Side-chain substitutions in an antibody Fv directed at a bacterial acyl carrier protein

The starting design is an antibody Fv whose heavy and light chains sit against a largely helical, acidic face of a bacterial acyl carrier protein. All structures and binding effects described here come from computation, and none has been measured.

Target sequence: MEKQFYEILENILETKVDENTNLSMENCKNWTSLAHIDIIMSLEEEFEIKFNKEDLSLLKSQSALLEKIQTLKAEK

Starting design: VH: EVQLQQSGAELVRAGSSVKMSCKASGYTFTKYYMNWVKQRPGQGLEWIGYIKTEDGKTKYNEKFKGKTTLTVDKSSSTAYMQLRSLTSEDSAVYFCARPFTVSGHVALGYWGQGTTLTVSS VL: DIQMTQTTSSLSASLGDRVTISCRASQDVRWGLNWYQQKPDGTVSLLIYYIANLLSGVPSRFSGSGSGTDYSLTISNLEQEDIATYFCQQVYYLPRTFGGGTKLEIK

Structure prediction before any mutation:
């Protein structure tokens, strides 16, 4: 799971993403609004989840996304 | 420039199989999924599925699962679609299509010219 | 499966007109809505992705809008080269599904 998560972000952001990078929309210039949509859609498809609309404003970082995915996968 | 060149028109008998190709050029073949789309005469478009060109893993529209097999040959930068047990319902134009960016594998920015399949009884 | 409905199958308009093509989804597809153009020779091109984003090289007279279940493609100042069939596509749910198309003709 975590390896697939990092690979998706790496491909879309075109930069290294691992447990140490802590990337977000605020610190990563390639994490534009358009890239963000790509990230959300790619993660939902890969992990077979749907993020709640209310949560989307909070899901602007690598750590927030990974934690939310883990929570949603545990509730299945 | 990105190009997807599809194989020529096919005329085949019902009950047989056909395999068509999509040769990619102008980009790194293994970075993008290859999608396939069906268009019956005078009708709209149907998404068939995609293949991950790096590892060969597929995602099919359930309607085409069992009918369709997607494969790739990385050495020739070519994707293939095989259709089996052909019926008149399979007569259509078939497109291969690639996402327009590395980051956007769901929006299809580049399309092949289409392969016309005619299934005769 | 998500049904994408383009209720207008054929539309006639004059050069210079503003044309709006509608697309309705059977349920909310969020931002997962694309528009494609198919020219009379069969060539298919992506115009707009994620509701309103123009692909590089697409003329600025094309625009997209909508949310929830209702979406539209607008062509301002219609030109001869805009004669085509236009398809919406949702990509939020699997399988990805297309609308039935709207054929645009010049009268």
């Amino acid at each position: 799971m975590e390896k697939q998560f990092y690979e998706i972000l790496e491909n879309i952001l075109e930069t290294k993403v691992d447990e140490n990078t802590n990337l977000s929309m605020e610190n990563c210039k390639n994490w534009t609004s358009l890239a963000h949509i790509d990230i959300i859609m790619s993660l939902e498809e890969e992990f077979e989840i749907k993020f709640n609309k209310e949560d989307l404003s909070l899901l602007k970082s690598q750590s927030a996304l990974l934690e939310k995915i883990q929570t949603l996968k545990a509730e299945k | 420039e990105v190009q997807l060149q599809q194989s020529g028109a096919e005329l085949v008998r019902a009950g047989s199989s056909v395999k068509m190709s999509c040769k990619a050029s102008g980009y790194t073949f293994t970075k993008y999924y290859m999608n396939w789309v069906k268009q019956r005469p005078g009708q709209g478009l149907e998404w068939i599925g995609y293949i991950k060109t790096e590892d060969g893993k597929t995602k099919y529209n359930e309607k085409f699962k069992g009918k369709t097999t997607l494969t790739v040959d990385k050495s020739s930068s070519t994707a293939y679609m095989q259709l089996r047990s052909l019926t008149s319902e399979d007569s259509a134009v078939y497109f291969c299509a690639r996402p327009f960016t590395v980051s956007g594998h769901v929006a299809l920015g580049y399309w092949g010219q289409g392969t016309t399949l005619t299934v005769s009884s | 499966d998500i049904q994408m409905t383009q209720t207008t199958s054929s539309l006639s308009a004059s050069l210079g007109d503003r044309v709006t093509i509608s697309c309705r989804a059977s349920q909310d597809v969020r931002w997962g809505l694309n528009w494609y153009q198919q020219k009379p020779d069969g060539t298919v091109s992506l115009l707009i992705y994620y509701i309103a984003n123009l692909l590089s090289g697409v003329p600025s007279r094309f625009s997209g809008s909508g949310s929830g279940t209702d979406y539209s493609l607008t062509i301002s100042n219609l030109e001869q080269e805009d004669i085509a069939t236009y398809f919406c596509q949702q990509v939020y749910y699997l399988p990805r599904t297309f609308g039935g198309g709207t054929k645009l003709e010049i009268k």

Residues are numbered sequentially along each chain, not by an antibody convention. Binder residues are labelled heavy or light, and unlabelled residues belong to the target.

Light W31, Y49, Y50 and V91, together with heavy V106, cover a hydrophobic patch formed by L34, I37, I40 and M41. Around it, light R30 forms a salt bridge with E44, light R96 with E45, heavy K52 with E46 and light D28 with K53. Heavy S103 and light Y50 hydrogen-bond to D38, heavy Y50 and H105 hydrogen-bond to E45, and light Y92 and Y93 lie against K50. Each round makes one substitution in the best design so far, called the parent.

Round 1. Light R30E reverses the charge of a CDR-L1 arginine that pairs with E44 and hydrogen-bonds to the backbone of F51. In terms of predicted binding, the variant is inferior to the parent and is set aside. It has no reliable pose, so its contacts are unknown. Glutamate can replace neither interaction, and it would bring a negative charge close to E44.

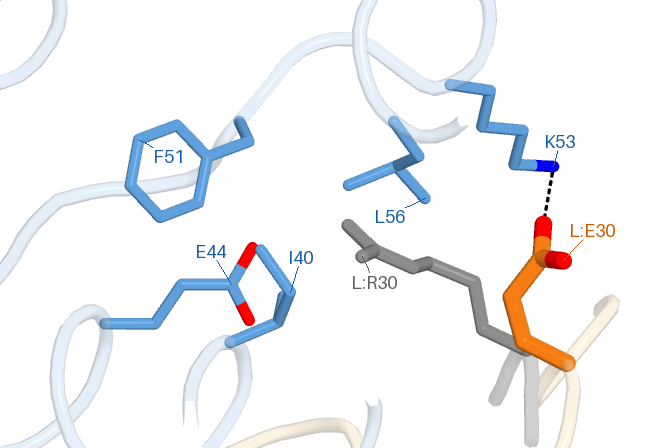
Light R30E is shown near I40, E44, F51, K53 and L56, with the old side chain in gray, the new one in orange and target residues in blue. Here and below, any dashes link polar atoms that lie close in one sampled model; some don't hold up in repeat predictions, and the text doesn't count them.

Round 2. Light L94F enlarges a CDR-L3 leucine that only grazes E45. All told, the variant is predicted to bind about as well as the parent, which is retained. The phenylalanine does pack against E45, but an aromatic ring probably gains little from lying beside a charged side chain.

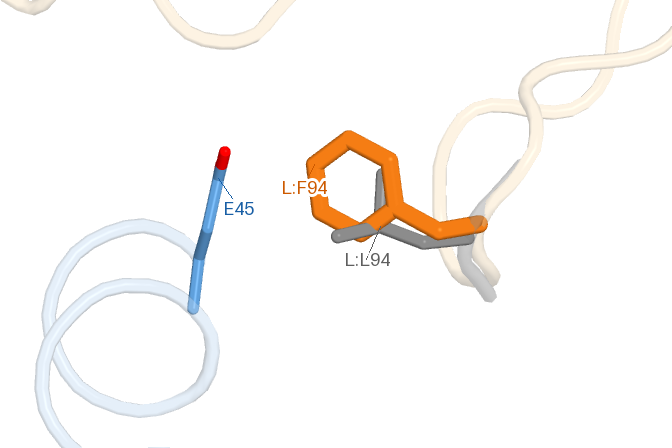
Light L94F is shown beside E45.

Round 3. Light R30H puts histidine in place of the arginine that engages E44 and the F51 backbone. Against the parent, it loses heavily on predicted binding and is discarded. Again the model settles on no dependable pose. Since a mostly neutral residue fares even worse than glutamate, repulsion cannot be the whole explanation. The position more likely needs the reach, positive charge and hydrogen-bond donors of arginine.

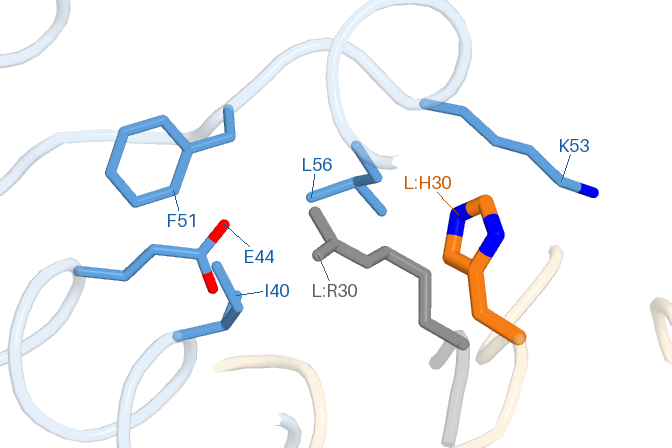
Light R30H is shown with I40, E44, F51, K53 and L56.

Round 4. Heavy S103D alters a CDR-H3 serine that rests on I12 and hydrogen-bonds to D38. The variant is dropped, as it is predicted to bind far worse. No trustworthy pose is available to inspect, but a carboxylate here would plausibly be repelled by D38 and poorly solvated beside I12.

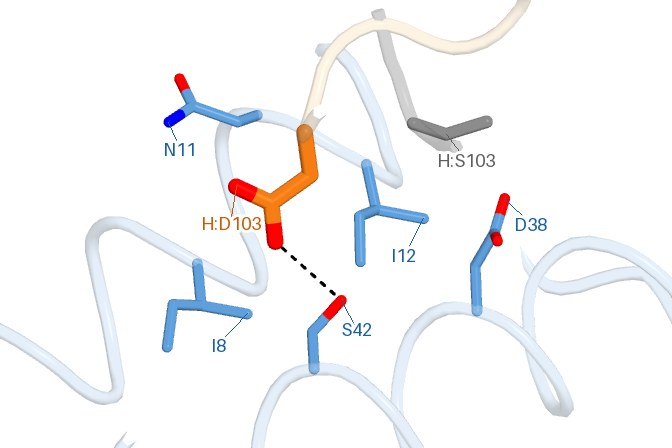
Heavy S103D is shown with I8, N11, I12, D38 and S42.

Round 5. Light Y50K replaces a CDR-L2 tyrosine that lies across L34, I37 and M41 and hydrogen-bonds to D38. For binding, the prediction places it far below the parent, and the tyrosine stays. The variant cannot be placed on the target with confidence. Although lysine could in principle pair with D38, it lacks the broad ring that covers the hydrophobic patch, so a complementary charge appears to be a poor exchange for that packing.

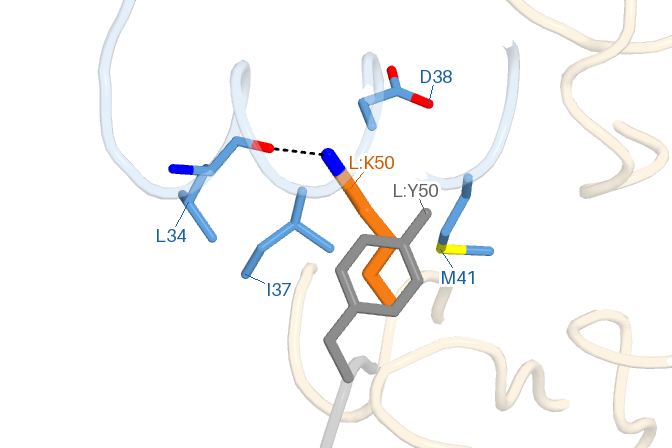
Light Y50K is shown with L34, I37, D38 and M41.

Round 6. Heavy S103L puts a hydrophobic side chain where serine contacts I12 and D38. On balance, computed binding is about the same, and the parent stands. Leucine gives up the hydrogen bond to D38 and packs against I8, N11 and I12, which may compensate. The serine hydroxyl thus seems dispensable, and the result with aspartate more probably reflects its charge.

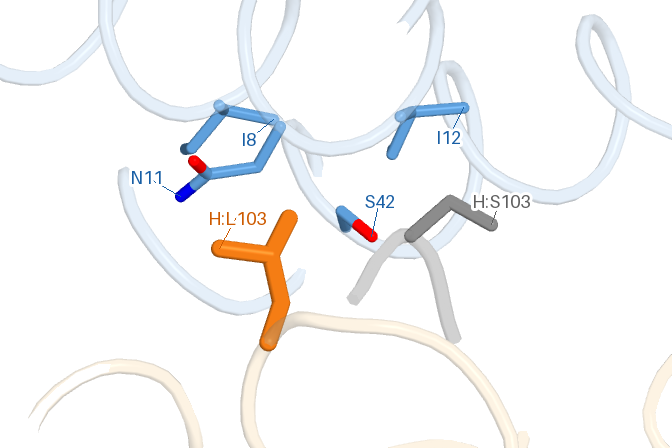
Heavy S103L is shown with I8, N11, I12 and S42, with the old binder superimposed on the new pose.

Round 7. Light D28E lengthens the CDR-L1 aspartate that forms a salt bridge with K53. The variant roughly ties with the parent on predicted binding and is not adopted. The glutamate makes no lasting contact with the target, while light Y92 gains packing on M41. The salt bridge may be worth little, as is common for ion pairs exposed to water, or the new packing may offset its loss.

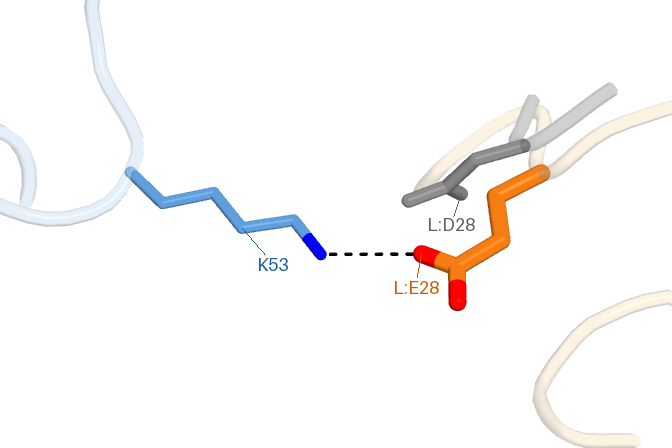
Light D28E is shown near K53.

Round 8. Heavy T101R introduces a long, basic side chain at a CDR-H3 position where threonine has no persistent contact with the target. The variant is predicted to bind better and becomes the parent. The arginine packs on L34 and forms a salt bridge with D38, although light R30 loses its hydrogen bond to the F51 backbone. Arginine probably suits this site because its aliphatic stem can lie on the edge of the hydrophobic patch while its charged tip meets the neighbouring acid.

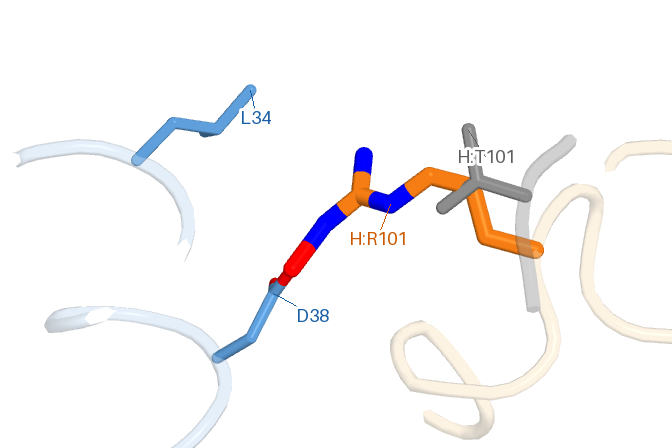
Heavy T101R is shown with L34 and D38.

Round 9. Heavy G104V adds a branched side chain to a CDR-H3 glycine that makes no stable contact with the target. In predicted binding, the variant is far inferior to the parent and is rejected. The valine only brushes D38. Elsewhere, light R30 recovers its bond to F51 and light L94 loses packing on E45. These small shifts do not account for so large an effect, and the loop may need a backbone conformation that glycine adopts more easily than valine.

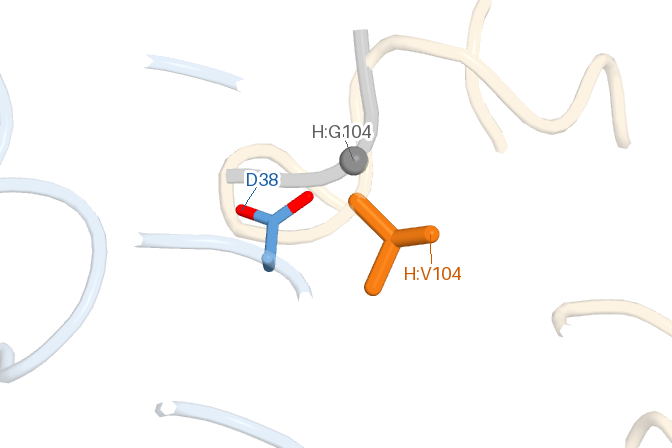
Heavy G104V is shown near D38.

Round 10. Heavy V106F enlarges a CDR-H3 valine that touched M41 in the starting design but, in the current parent, only skims E45. Overall, the variant is predicted to bind more strongly, so it becomes the parent and carries heavy R101 forward. The phenylalanine packs on M41, S42 and E45. Light R30 gains its salt bridge with E44 and its bond to F51, while heavy S103 loses a backbone hydrogen bond to S42. The ring likely fills space along the helix that valine leaves open, with M41 as a good nonpolar partner.

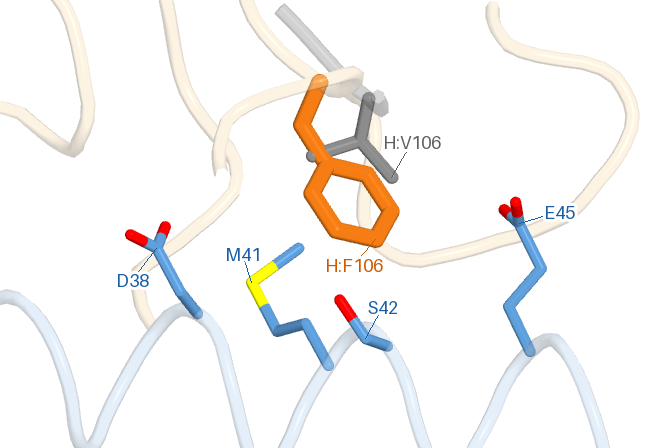
Heavy V106F is shown with D38, M41, S42 and E45.

Round 11. Light G32I adds bulk at a CDR-L1 glycine that makes marginal contact with M41. It loses to the parent by a wide margin in predicted binding, and the glycine is kept. Isoleucine packs on I37 and M41, but light W31 and Y50 both lose their packing on M41, and light R30 loses its salt bridge with E44. The new side chain apparently displaces neighbours that already fit the patch well.

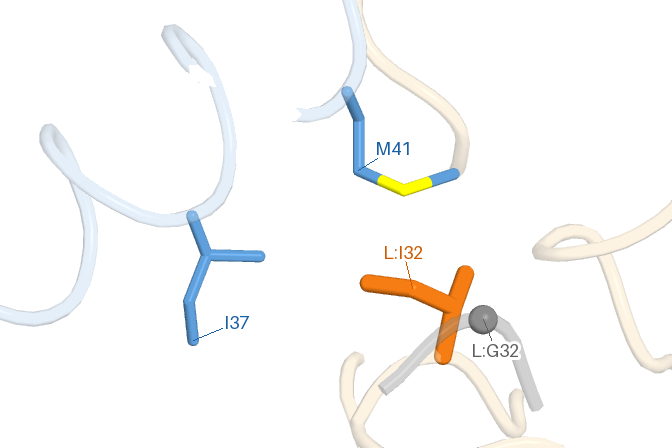
Light G32I is shown with I37 and M41.

Round 12. Heavy G104V is tried again, now alongside heavy F106, in a parent whose glycine just reaches D38. The variant is set aside because its computed binding is worse. Valine still scarcely meets D38, but the contacts around it change. Heavy V102 gains packing on E14, heavy F106 packs on D38, and the heavy H105 backbone hydrogen-bonds to D38. Heavy R101 loses both L34 and D38, and heavy K59 loses its packing on E45. The penalty in both backgrounds suggests that valine disturbs the shape of CDR-H3.

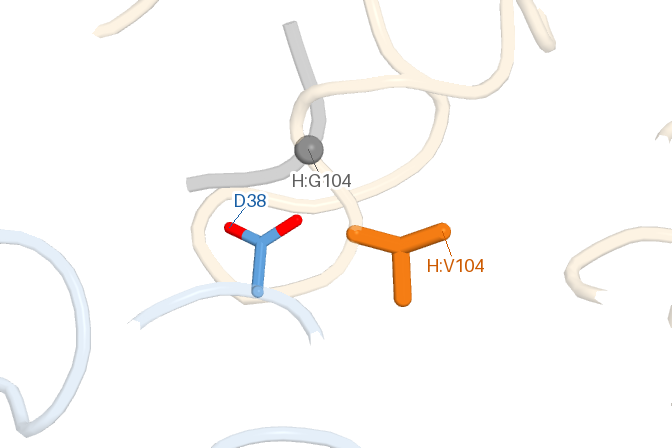
Heavy G104V is shown near D38 in the design carrying heavy F106.

Round 13. Light L94Y places tyrosine at the CDR-L3 leucine, which in this parent packs on E45. The model rates it inferior to the parent for binding, and it goes no further. Tyrosine hydrogen-bonds to E45, while heavy K59 loses its packing there. Phenylalanine was tolerated, albeit in an earlier parent, so the hydroxyl may be at fault. E45 already has polar partners, and another may not repay the cost of shedding water.

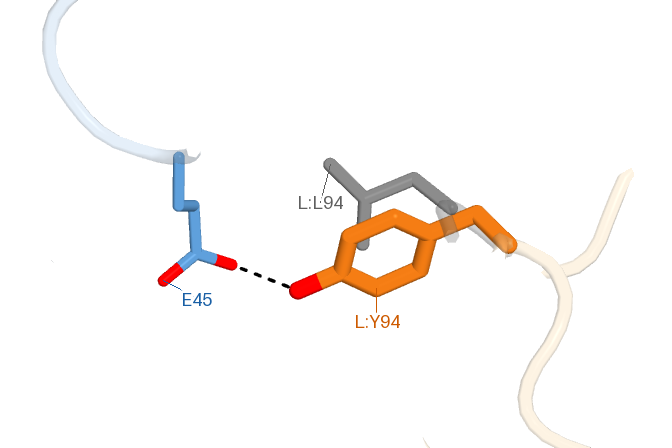
Light L94Y is shown beside E45.

Round 14. Light Y49A truncates a framework tyrosine that rests on L34. Taken together, the changes leave predicted binding about the same, and the parent is retained. Alanine has no regular contact with the target, but light N53 now packs on L34 and heavy R101 on A35. Light W31 loses its packing on M41, and heavy K59 its packing on E45. Neighbouring residues seem able to cover this edge of the patch without the tyrosine.

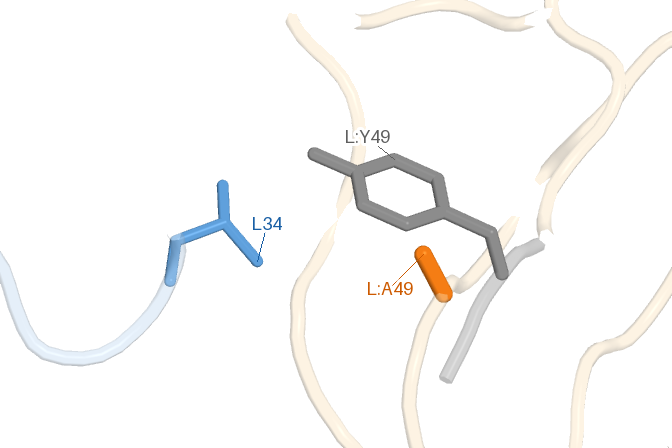
Light Y49A is shown near L34.

Round 15. Heavy R101W exchanges the arginine that packs on L34 and pairs with D38 for a large aromatic residue. It loses to the parent on computed binding, so arginine remains. Tryptophan packs on D38 and hydrogen-bonds to it, but the salt bridge and the L34 contact are gone. Heavy K59 also leaves E45, though that happened without penalty in the previous round. Arginine's advantage over both threonine and tryptophan probably comes from charge and flexible reach rather than size.

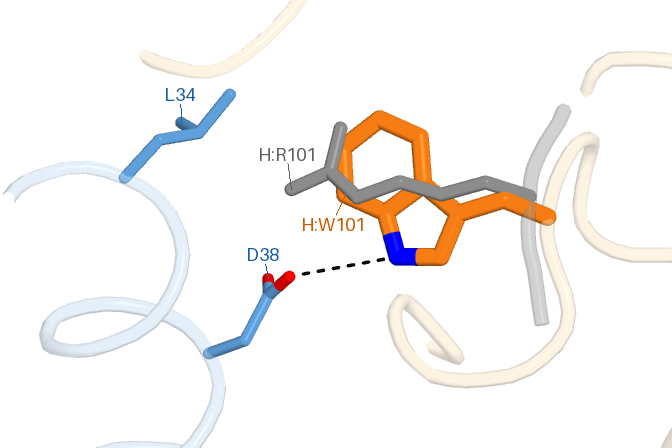
Heavy R101W is shown with L34 and D38.

Round 16. Heavy Y50F removes the hydroxyl through which this CDR-H2 tyrosine hydrogen-bonds to E45. The prediction shows no clear gain or loss in binding, and the parent stands. Phenylalanine makes only faint contact with E45, and light R30 loses its bond to the F51 backbone. The hydroxyl appears to add little, perhaps because light R96 already supplies E45 with a charged partner.

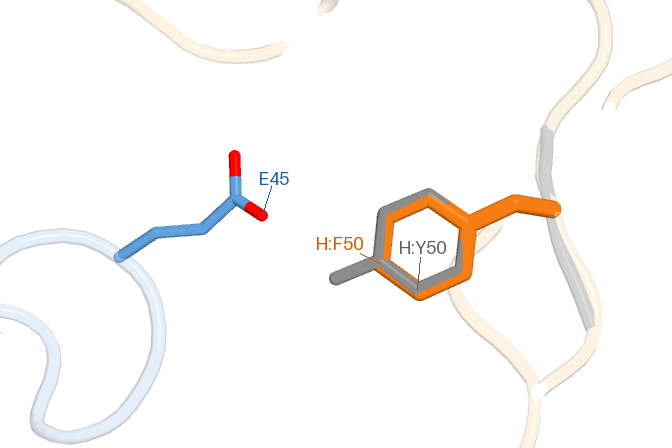
Heavy Y50F is shown near E45.

The best design overall is the variant from round 10, which carries heavy T101R and heavy V106F. It is predicted to bind far better than the starting design, and its modelled interface is of moderate confidence.

Final design: VH: EVQLQQSGAELVRAGSSVKMSCKASGYTFTKYYMNWVKQRPGQGLEWIGYIKTEDGKTKYNEKFKGKTTLTVDKSSSTAYMQLRSLTSEDSAVYFCARPFRVSGHFALGYWGQGTTLTVSS VL: DIQMTQTTSSLSASLGDRVTISCRASQDVRWGLNWYQQKPDGTVSLLIYYIANLLSGVPSRFSGSGSGTDYSLTISNLEQEDIATYFCQQVYYLPRTFGGGTKLEIK

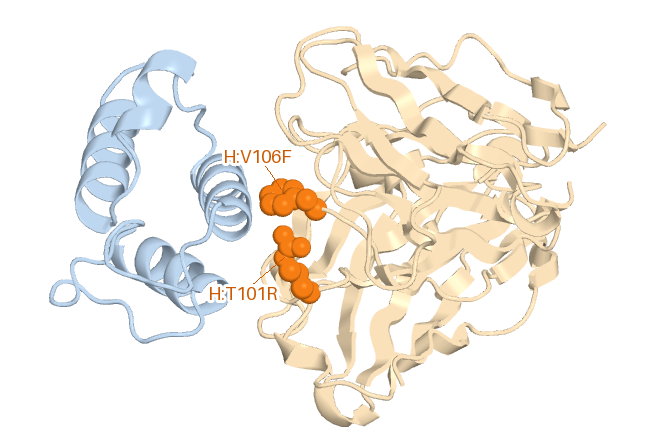
The whole final complex is shown with the target in pale blue, the binder in pale orange and the side chains that differ from the start as orange spheres.

The predictions favor a binder that covers the target's hydrophobic patch with aromatic rings and meets the adjoining acids with long, basic side chains. Light Y50 lies over L34, I37 and M41, and heavy F106 over M41, S42 and E45. Arginine is preferred at heavy 101, facing L34 and D38, and at light 30, facing E44 and the F51 backbone. Light W31 on the patch, light R96 at E45 and heavy K52 at E46 fit the same pattern, although they were not varied. There is more latitude at light 28, light 49 and heavy 50, and heavy 103 accepts serine or leucine.

The predictions argue against acidic residues at light 30 and heavy 103, against trading the light Y50 ring for lysine, and against tyrosine at light 94. They also favor keeping glycine at light 32 and heavy 104, where branched side chains appear to unsettle the neighbouring contacts. On this target, a new contact seems most useful when it fills open space with suitable chemistry and leaves the main packing intact.